The target is a chemoreceptor zinc-binding domain-containing protein from a Bryobacteraceae bacterium.

Target sequence: MDAKVMAKRSELVSMVRRAISSHIRWRAYAQGLVAGVPVTEDKLPVAHTECRFGKWYFGEGMSAFGHLQIFKDIQGPHETLHAVYAQIHELVSRQRLAEAEAKLAQLTAISRTLIEQLELLEAEVGSR

Starting nanobody (VHH), numbered sequentially along the chain: QVQLVESGGGLVQVGGSLRLSCVVSGSIGSFNVMGWYRQAPGKRREMVADIFDDGSAIYAGSVKGRFTISRDNAKKTSYLQMNNVKPEDTGVYYCRLLLRIDYWGQGTQVTVSS

A model of the two together, with the target as the first chain:
Amino acid sequence: MDAKVMAKRSELVSMVRRAISSHIRWRAYAQGLVAGVPVTEDKLPVAHTECRFGKWYFGEGMSAFGHLQIFKDIQGPHETLHAVYAQIHELVSRQRLAEAEAKLAQLTAISRTLIEQLELLEAEVGSR
Amino acid sequence: QVQLVESGGGLVQVGGSLRLSCVVSGSIGSFNVMGWYRQAPGKRREMVADIFDDGSAIYAGSVKGRFTISRDNAKKTSYLQMNNVKPEDTGVYYCRLLLRIDYWGQGTQVTVSS
């Protein structure tokens, strides 16, 4: 197997695993927000293009894997997760806790979808 | 299949201490969040504490400074040390594992008596 292909596969696996970990953490932070636990500055909402995974996804990741449908399928759930997290943060900041709690269900569903797609992407690339 | 088993619940006097344990069976991978939630009669289930795979933790304001969550990754176990307990700490305590979905234990009763 070509050394360059192995390096790109290794990078994808690393980025996917980091993305799963960080987005599980963001779900826990959102649950904490609704429970009255404030987040530190490094856990404030960011655009999906500005997180570490997002920068890789729209950059080198897209160049290397953007032809794969399983890779393209990540974009929607990833963007939606970031948007819903920002909505929860905003609702909590305005003391609209019931609405924020309702949004937690949406966040949980999107997080499940994103993690499933990331796992499928890792498996697809790892099988080559 | 993932299963969670709580232990350590029971009767404790106001100001006393109690330690809850939760053992996870099955494959859970490296990236997960363990936690404890509680539910008093007539109230919603509320978060008590979460602990991340790196050992960092977050706490509900009502328990911060009194409760400590910890974990042993080799034993796939989380612990909730409850100190200086109050009557409002009475409820069913549920162990929670956050992976792709939430997994919950059956709960263990904690009753704080005066």

All structures and binding changes described here are computed predictions, not measurements.

Mutating Phe31 to Trp and Asp54 to Tyr in the binder weakens predicted binding. In the starting design, Phe31 in CDR1 rests against target Arg17 and Ser21, and Asp54 in CDR2 forms a salt bridge with target Arg25. The variant has no reliable modelled pose, and the two mutations cannot be judged separately. The starting design remains the current lead.

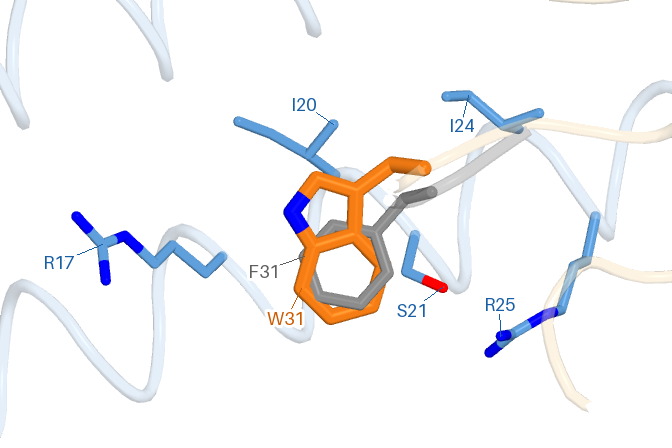
Phe31 to Trp, with the old side chain in gray, the new one in orange, and target Arg17, Ile20, Ser21, Ile24 and Arg25 in blue. Dashes in these pictures mark polar contacts in a single prediction; the text counts only contacts that most of the models share.

With Phe31 to Leu and Asp54 to Trp, the binder is predicted to bind less tightly. Its placement is again uncertain. Both double variants replace an acidic partner of target Arg25 with a bulky neutral ring, a plausible shared cost, although position 31 may also contribute.

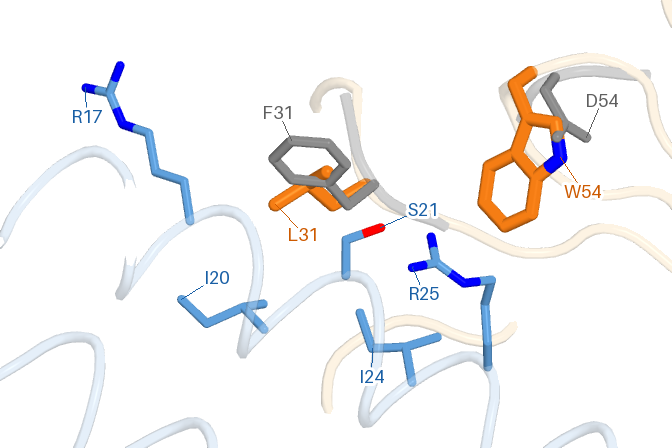
Phe31 to Leu and Asp54 to Trp, near target Arg17, Ser21 and Arg25.

Next to the current lead, the Leu99 to Tyr variant is predicted to bind far better, and it is carried forward. This CDR3 position keeps its backbone hydrogen bond to target Arg27 while contacts shift elsewhere. Binder Phe31 gains packing against target Ile20, binder Val33 meets target Arg25, and binder Asp53 hydrogen bonds to target Ser21. Binder Leu98 leaves target Ile24, and binder Arg100 loses contact with target Arg27 and Arg112. The larger side chain may help by settling CDR1 and CDR2 more closely against the target helix.

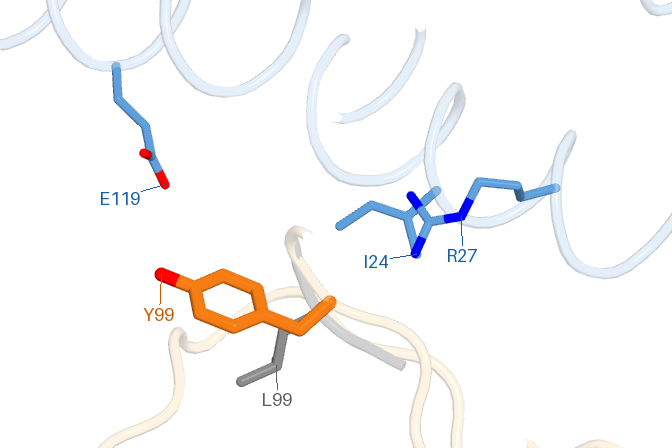
Leu99 to Tyr, with target Ile24, Arg27 and Glu119.

Mutating Leu98 to Pro in CDR3 greatly weakens predicted binding. Leucine lies against target Arg27, Ala28 and Gln31, whereas proline touches target Ile24 instead. Binder Asn32 and Tyr99 gain contacts with target Ser21 and Ile24, respectively, but binder Phe31 loses its packing. Proline's constrained backbone may reshape the loop and displace CDR1.

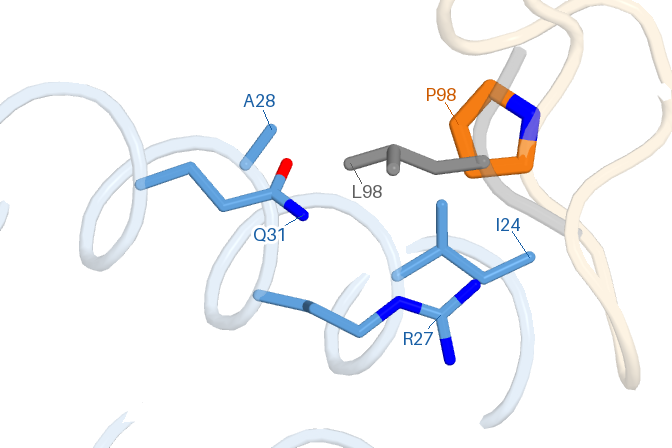
Leu98 to Pro, with target Ile24, Arg27, Ala28 and Gln31.

With Asp54 to Glu, the binder is expected to bind less tightly. The salt bridge to target Arg25 survives, but binder Val33 loses its packing on that residue. Hydrogen bonds from binder Asp53 to target Ser21 and from the binder's Ile101 backbone to target Arg27 also disappear. Since charge is preserved, the extra methylene probably disturbs the spacing.

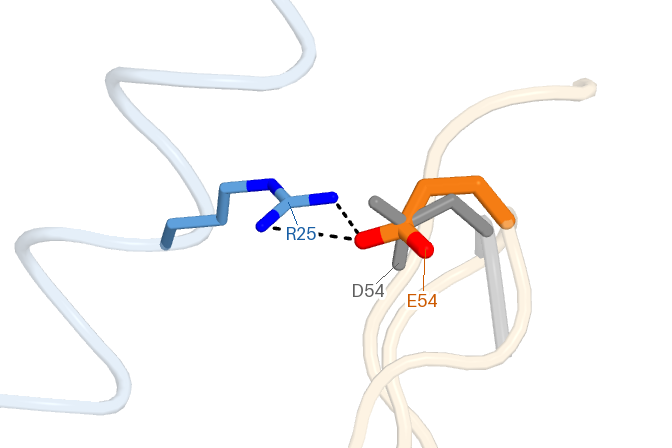
Asp54 to Glu, beside target Arg25.

Compared with the current lead, the Asp50 to Asn variant is predicted to bind far worse. Binder Asp50 in CDR2 only grazes target Ala28, and the variant cannot be placed with confidence. The contacts do not explain so large an effect.

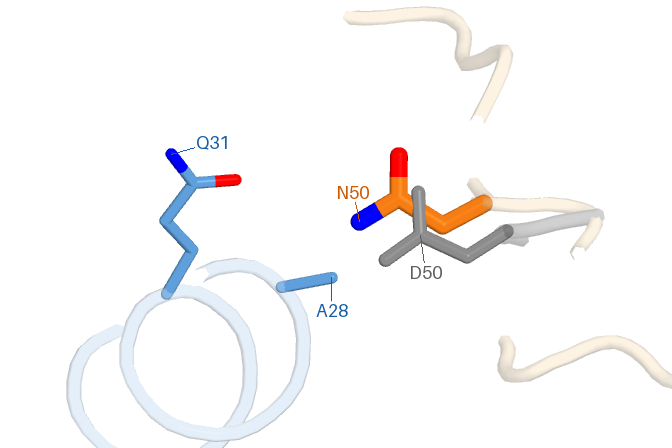
Asp50 to Asn, with target Ala28 and Gln31.

Mutating Leu98 to Glu and Arg100 to Lys in CDR3 sharply weakens predicted binding. Glu98 trades leucine's packing for a salt bridge with target Arg27, while Lys100 keeps the salt bridge to target Glu119 and also packs against it. Binder Val33, Ile101 and Asp102 lose contacts with target Arg25, Arg27 and Gln31, respectively. The new charge pair may be a poor substitute for nonpolar packing, though neither mutation is tested alone.

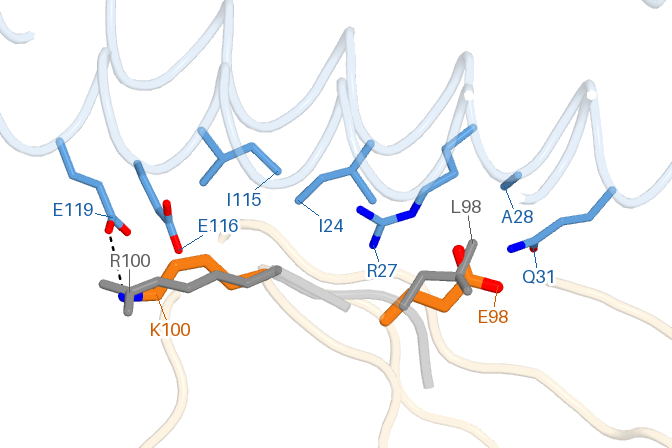
Leu98 to Glu and Arg100 to Lys, near target Arg27, Ala28, Gln31 and Glu119.

With Asp53 to Glu, the binder is predicted to bind about as tightly as before. Either acid at this CDR2 position hydrogen bonds to target Ser21 and pairs with target Arg25, suggesting more tolerance for length than at position 54. The current lead keeps Asp53.

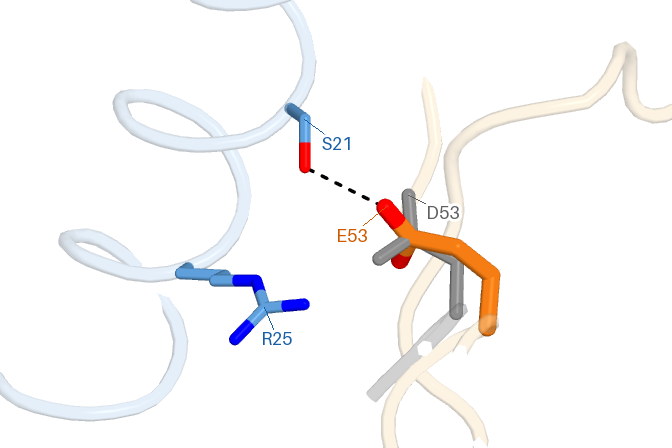
Asp53 to Glu, with target Ser21 and Arg25.

Next to the current lead, the variant combining Phe31 to Tyr and Phe52 to Tyr is predicted to bind better, and both mutations are kept. Tyr31 retains the packing against target Arg17, Ile20 and Ser21, and Tyr52 in CDR2 retains that against target Arg25 and Tyr29. Added hydroxyls may suit these partly polar surfaces, but the unchanged contacts neither explain the gain nor assign it to one mutation.

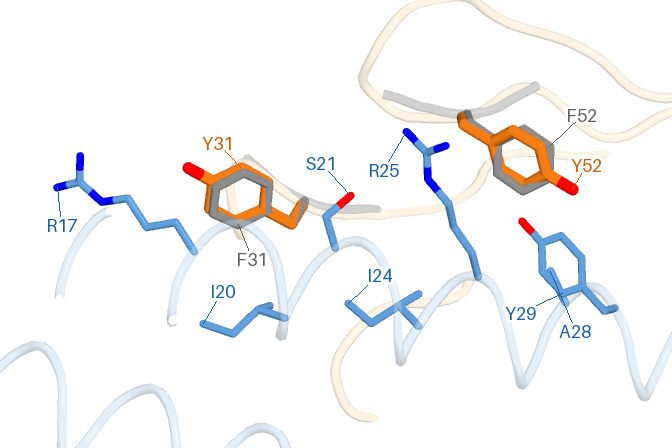
Phe31 to Tyr and Phe52 to Tyr, near target Arg17, Ile20, Ser21, Arg25 and Tyr29.

Mutating Asp54 to Thr weakens predicted binding. The salt bridge to target Arg25 gives way to a marginal contact. Together with the glutamate result, this suggests that the position needs both a negative charge and aspartate's short reach.

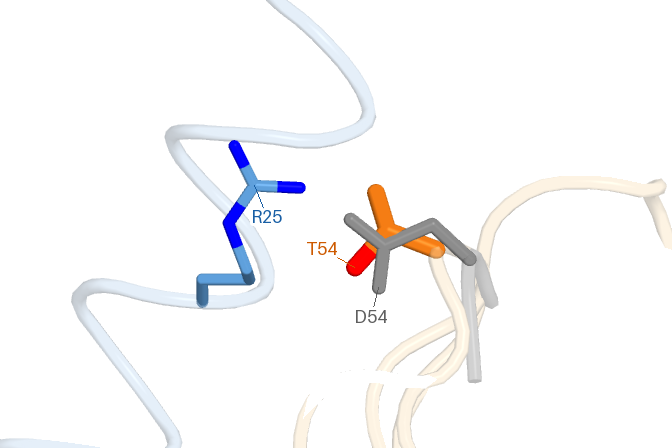
Asp54 to Thr, beside target Arg25.

With Ile101 to Gly, the binder is predicted to bind more tightly, and this variant becomes the current lead. Isoleucine's packing against target Arg112 is lost, leaving a backbone hydrogen bond to target Arg27. On either side, binder Arg100 gains packing against target Glu116 and binder Asp102 against target Thr108. Removing the branched side chain may free CDR3 to bring these neighbors closer to the target.

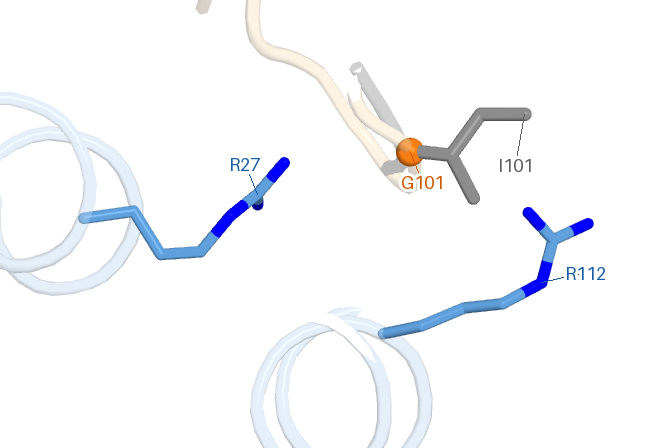
Ile101 to Gly, with target Arg27 and Arg112.

Against the current lead, the variant with Asp53 to Ser and Asp102 to Thr is predicted to bind far worse. Binder Asp53 normally engages target Ser21 and Arg25, while binder Asp102 in CDR3 pairs with target Arg27 and hydrogen bonds to target Gln31 and Thr108. No dependable pose emerges. Removing acids that face arginines is a likely cause, but the share of each mutation is unknown.

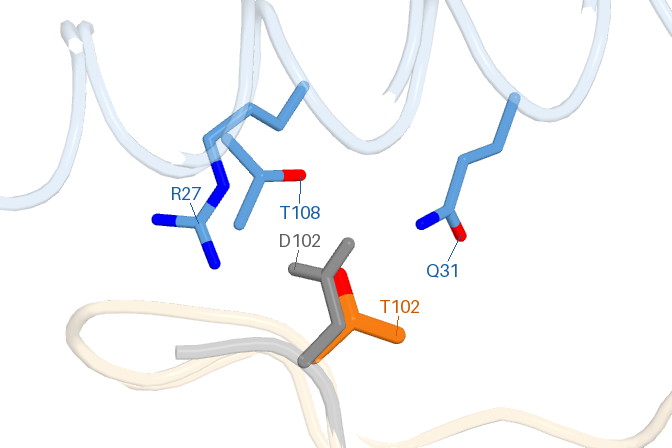
Asp102 to Thr, with the variant laid onto the earlier design's pose beside target Arg27, Gln31 and Thr108.

Mutating Asp102 to Asn weakens predicted binding. Asparagine hydrogen bonds to target Arg27 and Thr108, but the salt bridge, the bond to target Gln31 and the packing on Thr108 are lost. Because the two side chains are similar in size, the charged carboxylate appears to matter.

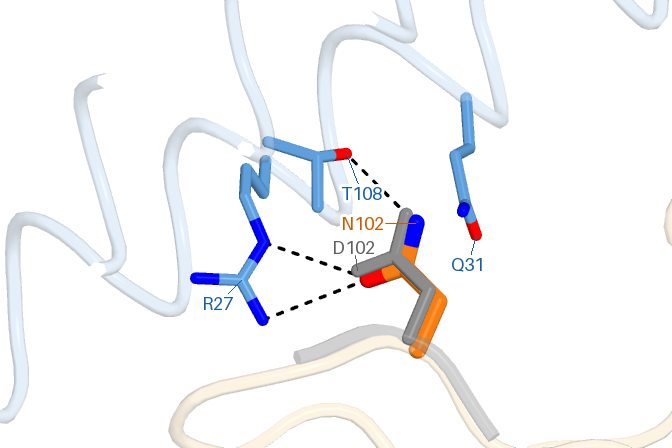
Asp102 to Asn, with target Arg27, Gln31 and Thr108.

With Leu98 to Tyr, the binder is expected to bind much less tightly. Tyrosine still contacts target Arg27, Ala28 and Gln31. However, binder Tyr99 and Asp102 lose their respective hydrogen bonds to target Glu119 and Gln31, and binder Arg100 no longer packs against target Glu116. The ring seems to fit only at the expense of the surrounding loop.

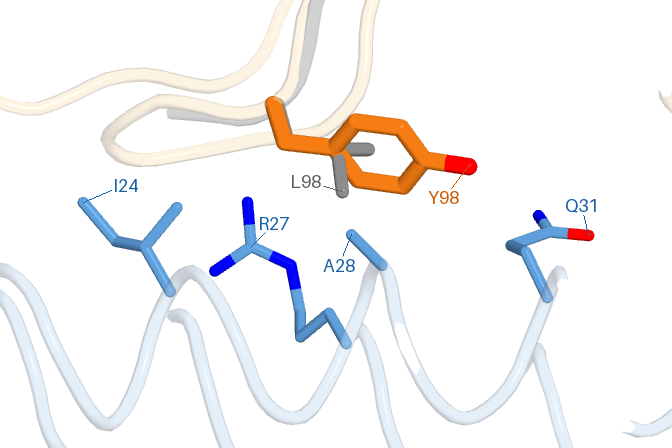
Leu98 to Tyr, with target Ile24, Arg27, Ala28 and Gln31.

Next to the current lead, the Tyr31 to Phe variant is predicted to bind about equally well, and Tyr31 stays. Both rings lie against target Arg17, Ile20 and Ser21. The hydroxyl here seems dispensable, which points to binder Tyr52 as the likelier source of the earlier paired gain.

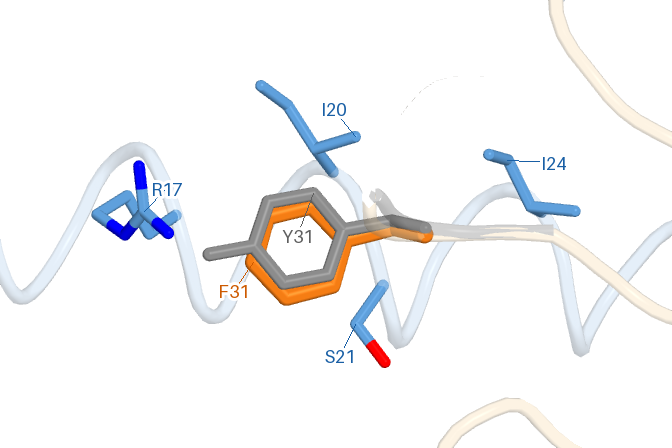
Tyr31 to Phe, with target Arg17, Ile20, Ser21 and Ile24.

Mutating Leu98 to Val weakens predicted binding, so leucine is retained. Valine touches target Ile24 and Arg27 but no longer reaches target Ala28 or Gln31. Binder Tyr37 gains packing against target Ala35, while binder Tyr99 loses its hydrogen bond to target Glu119. Nonpolar character alone appears insufficient without leucine's length and shape.

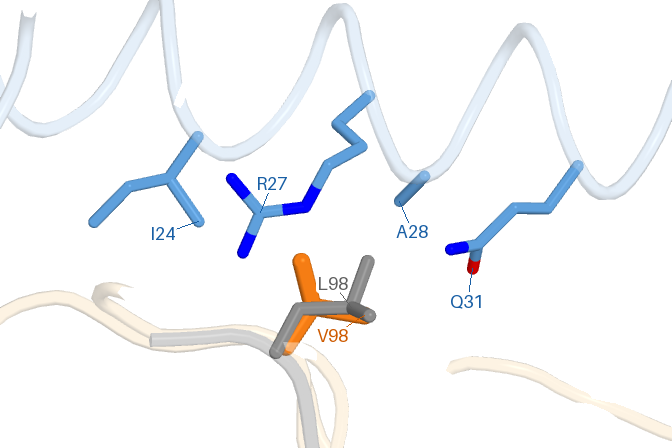
Leu98 to Val, with target Ile24, Arg27, Ala28 and Gln31.

The best design carries Phe31 to Tyr, Phe52 to Tyr, Leu99 to Tyr and Ile101 to Gly. It is predicted to bind far better than the starting nanobody, and its interface is modelled with confidence.

Final sequence: QVQLVESGGGLVQVGGSLRLSCVVSGSIGSYNVMGWYRQAPGKRREMVADIYDDGSAIYAGSVKGRFTISRDNAKKTSYLQMNNVKPEDTGVYYCRLLYRGDYWGQGTQVTVSS

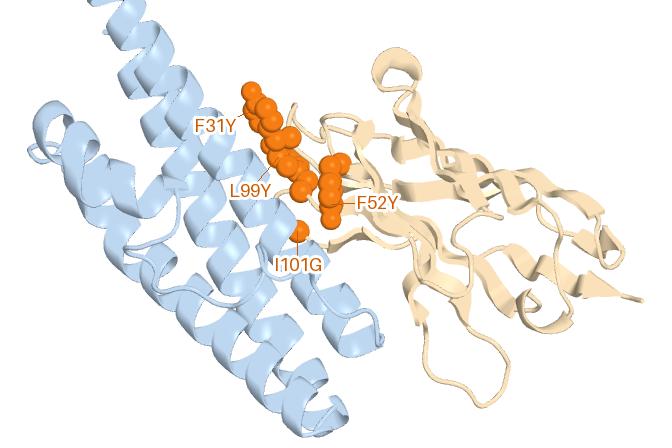
The final complex, with the target in pale blue, the binder in pale orange and the side chains that differ from the start as orange spheres.

The predictions favor a binder that meets this target's helical arginines with well-placed acids. Binder Asp53 and Asp54 pair with target Arg25, and binder Asp102 pairs with target Arg27. Position 53 also accepts glutamate, whereas positions 54 and 102 do best with aspartate among the residues tried. Aromatic packing accompanies these charge pairs, with Phe or Tyr at binder position 31 against target Arg17, Ile20 and Ser21, and probably a preference for Tyr at binder position 52 against target Arg25.

In CDR3, the favored arrangement is Leu98 against target Arg27, Ala28 and Gln31, Tyr99 hydrogen bonded to target Glu119, and a flexible Gly101, with binder Arg100 pairing with target Glu116 and Glu119. Binder Val33, Tyr37, Arg44, Met47 and Arg96 also contact the target, but their preferences are untested. The predictions argue against neutralizing the binder's interface acids, lengthening Asp54, changing Asp50 to Asn despite its slight contact, or replacing Leu98 with a shorter, bulkier or backbone-constraining residue.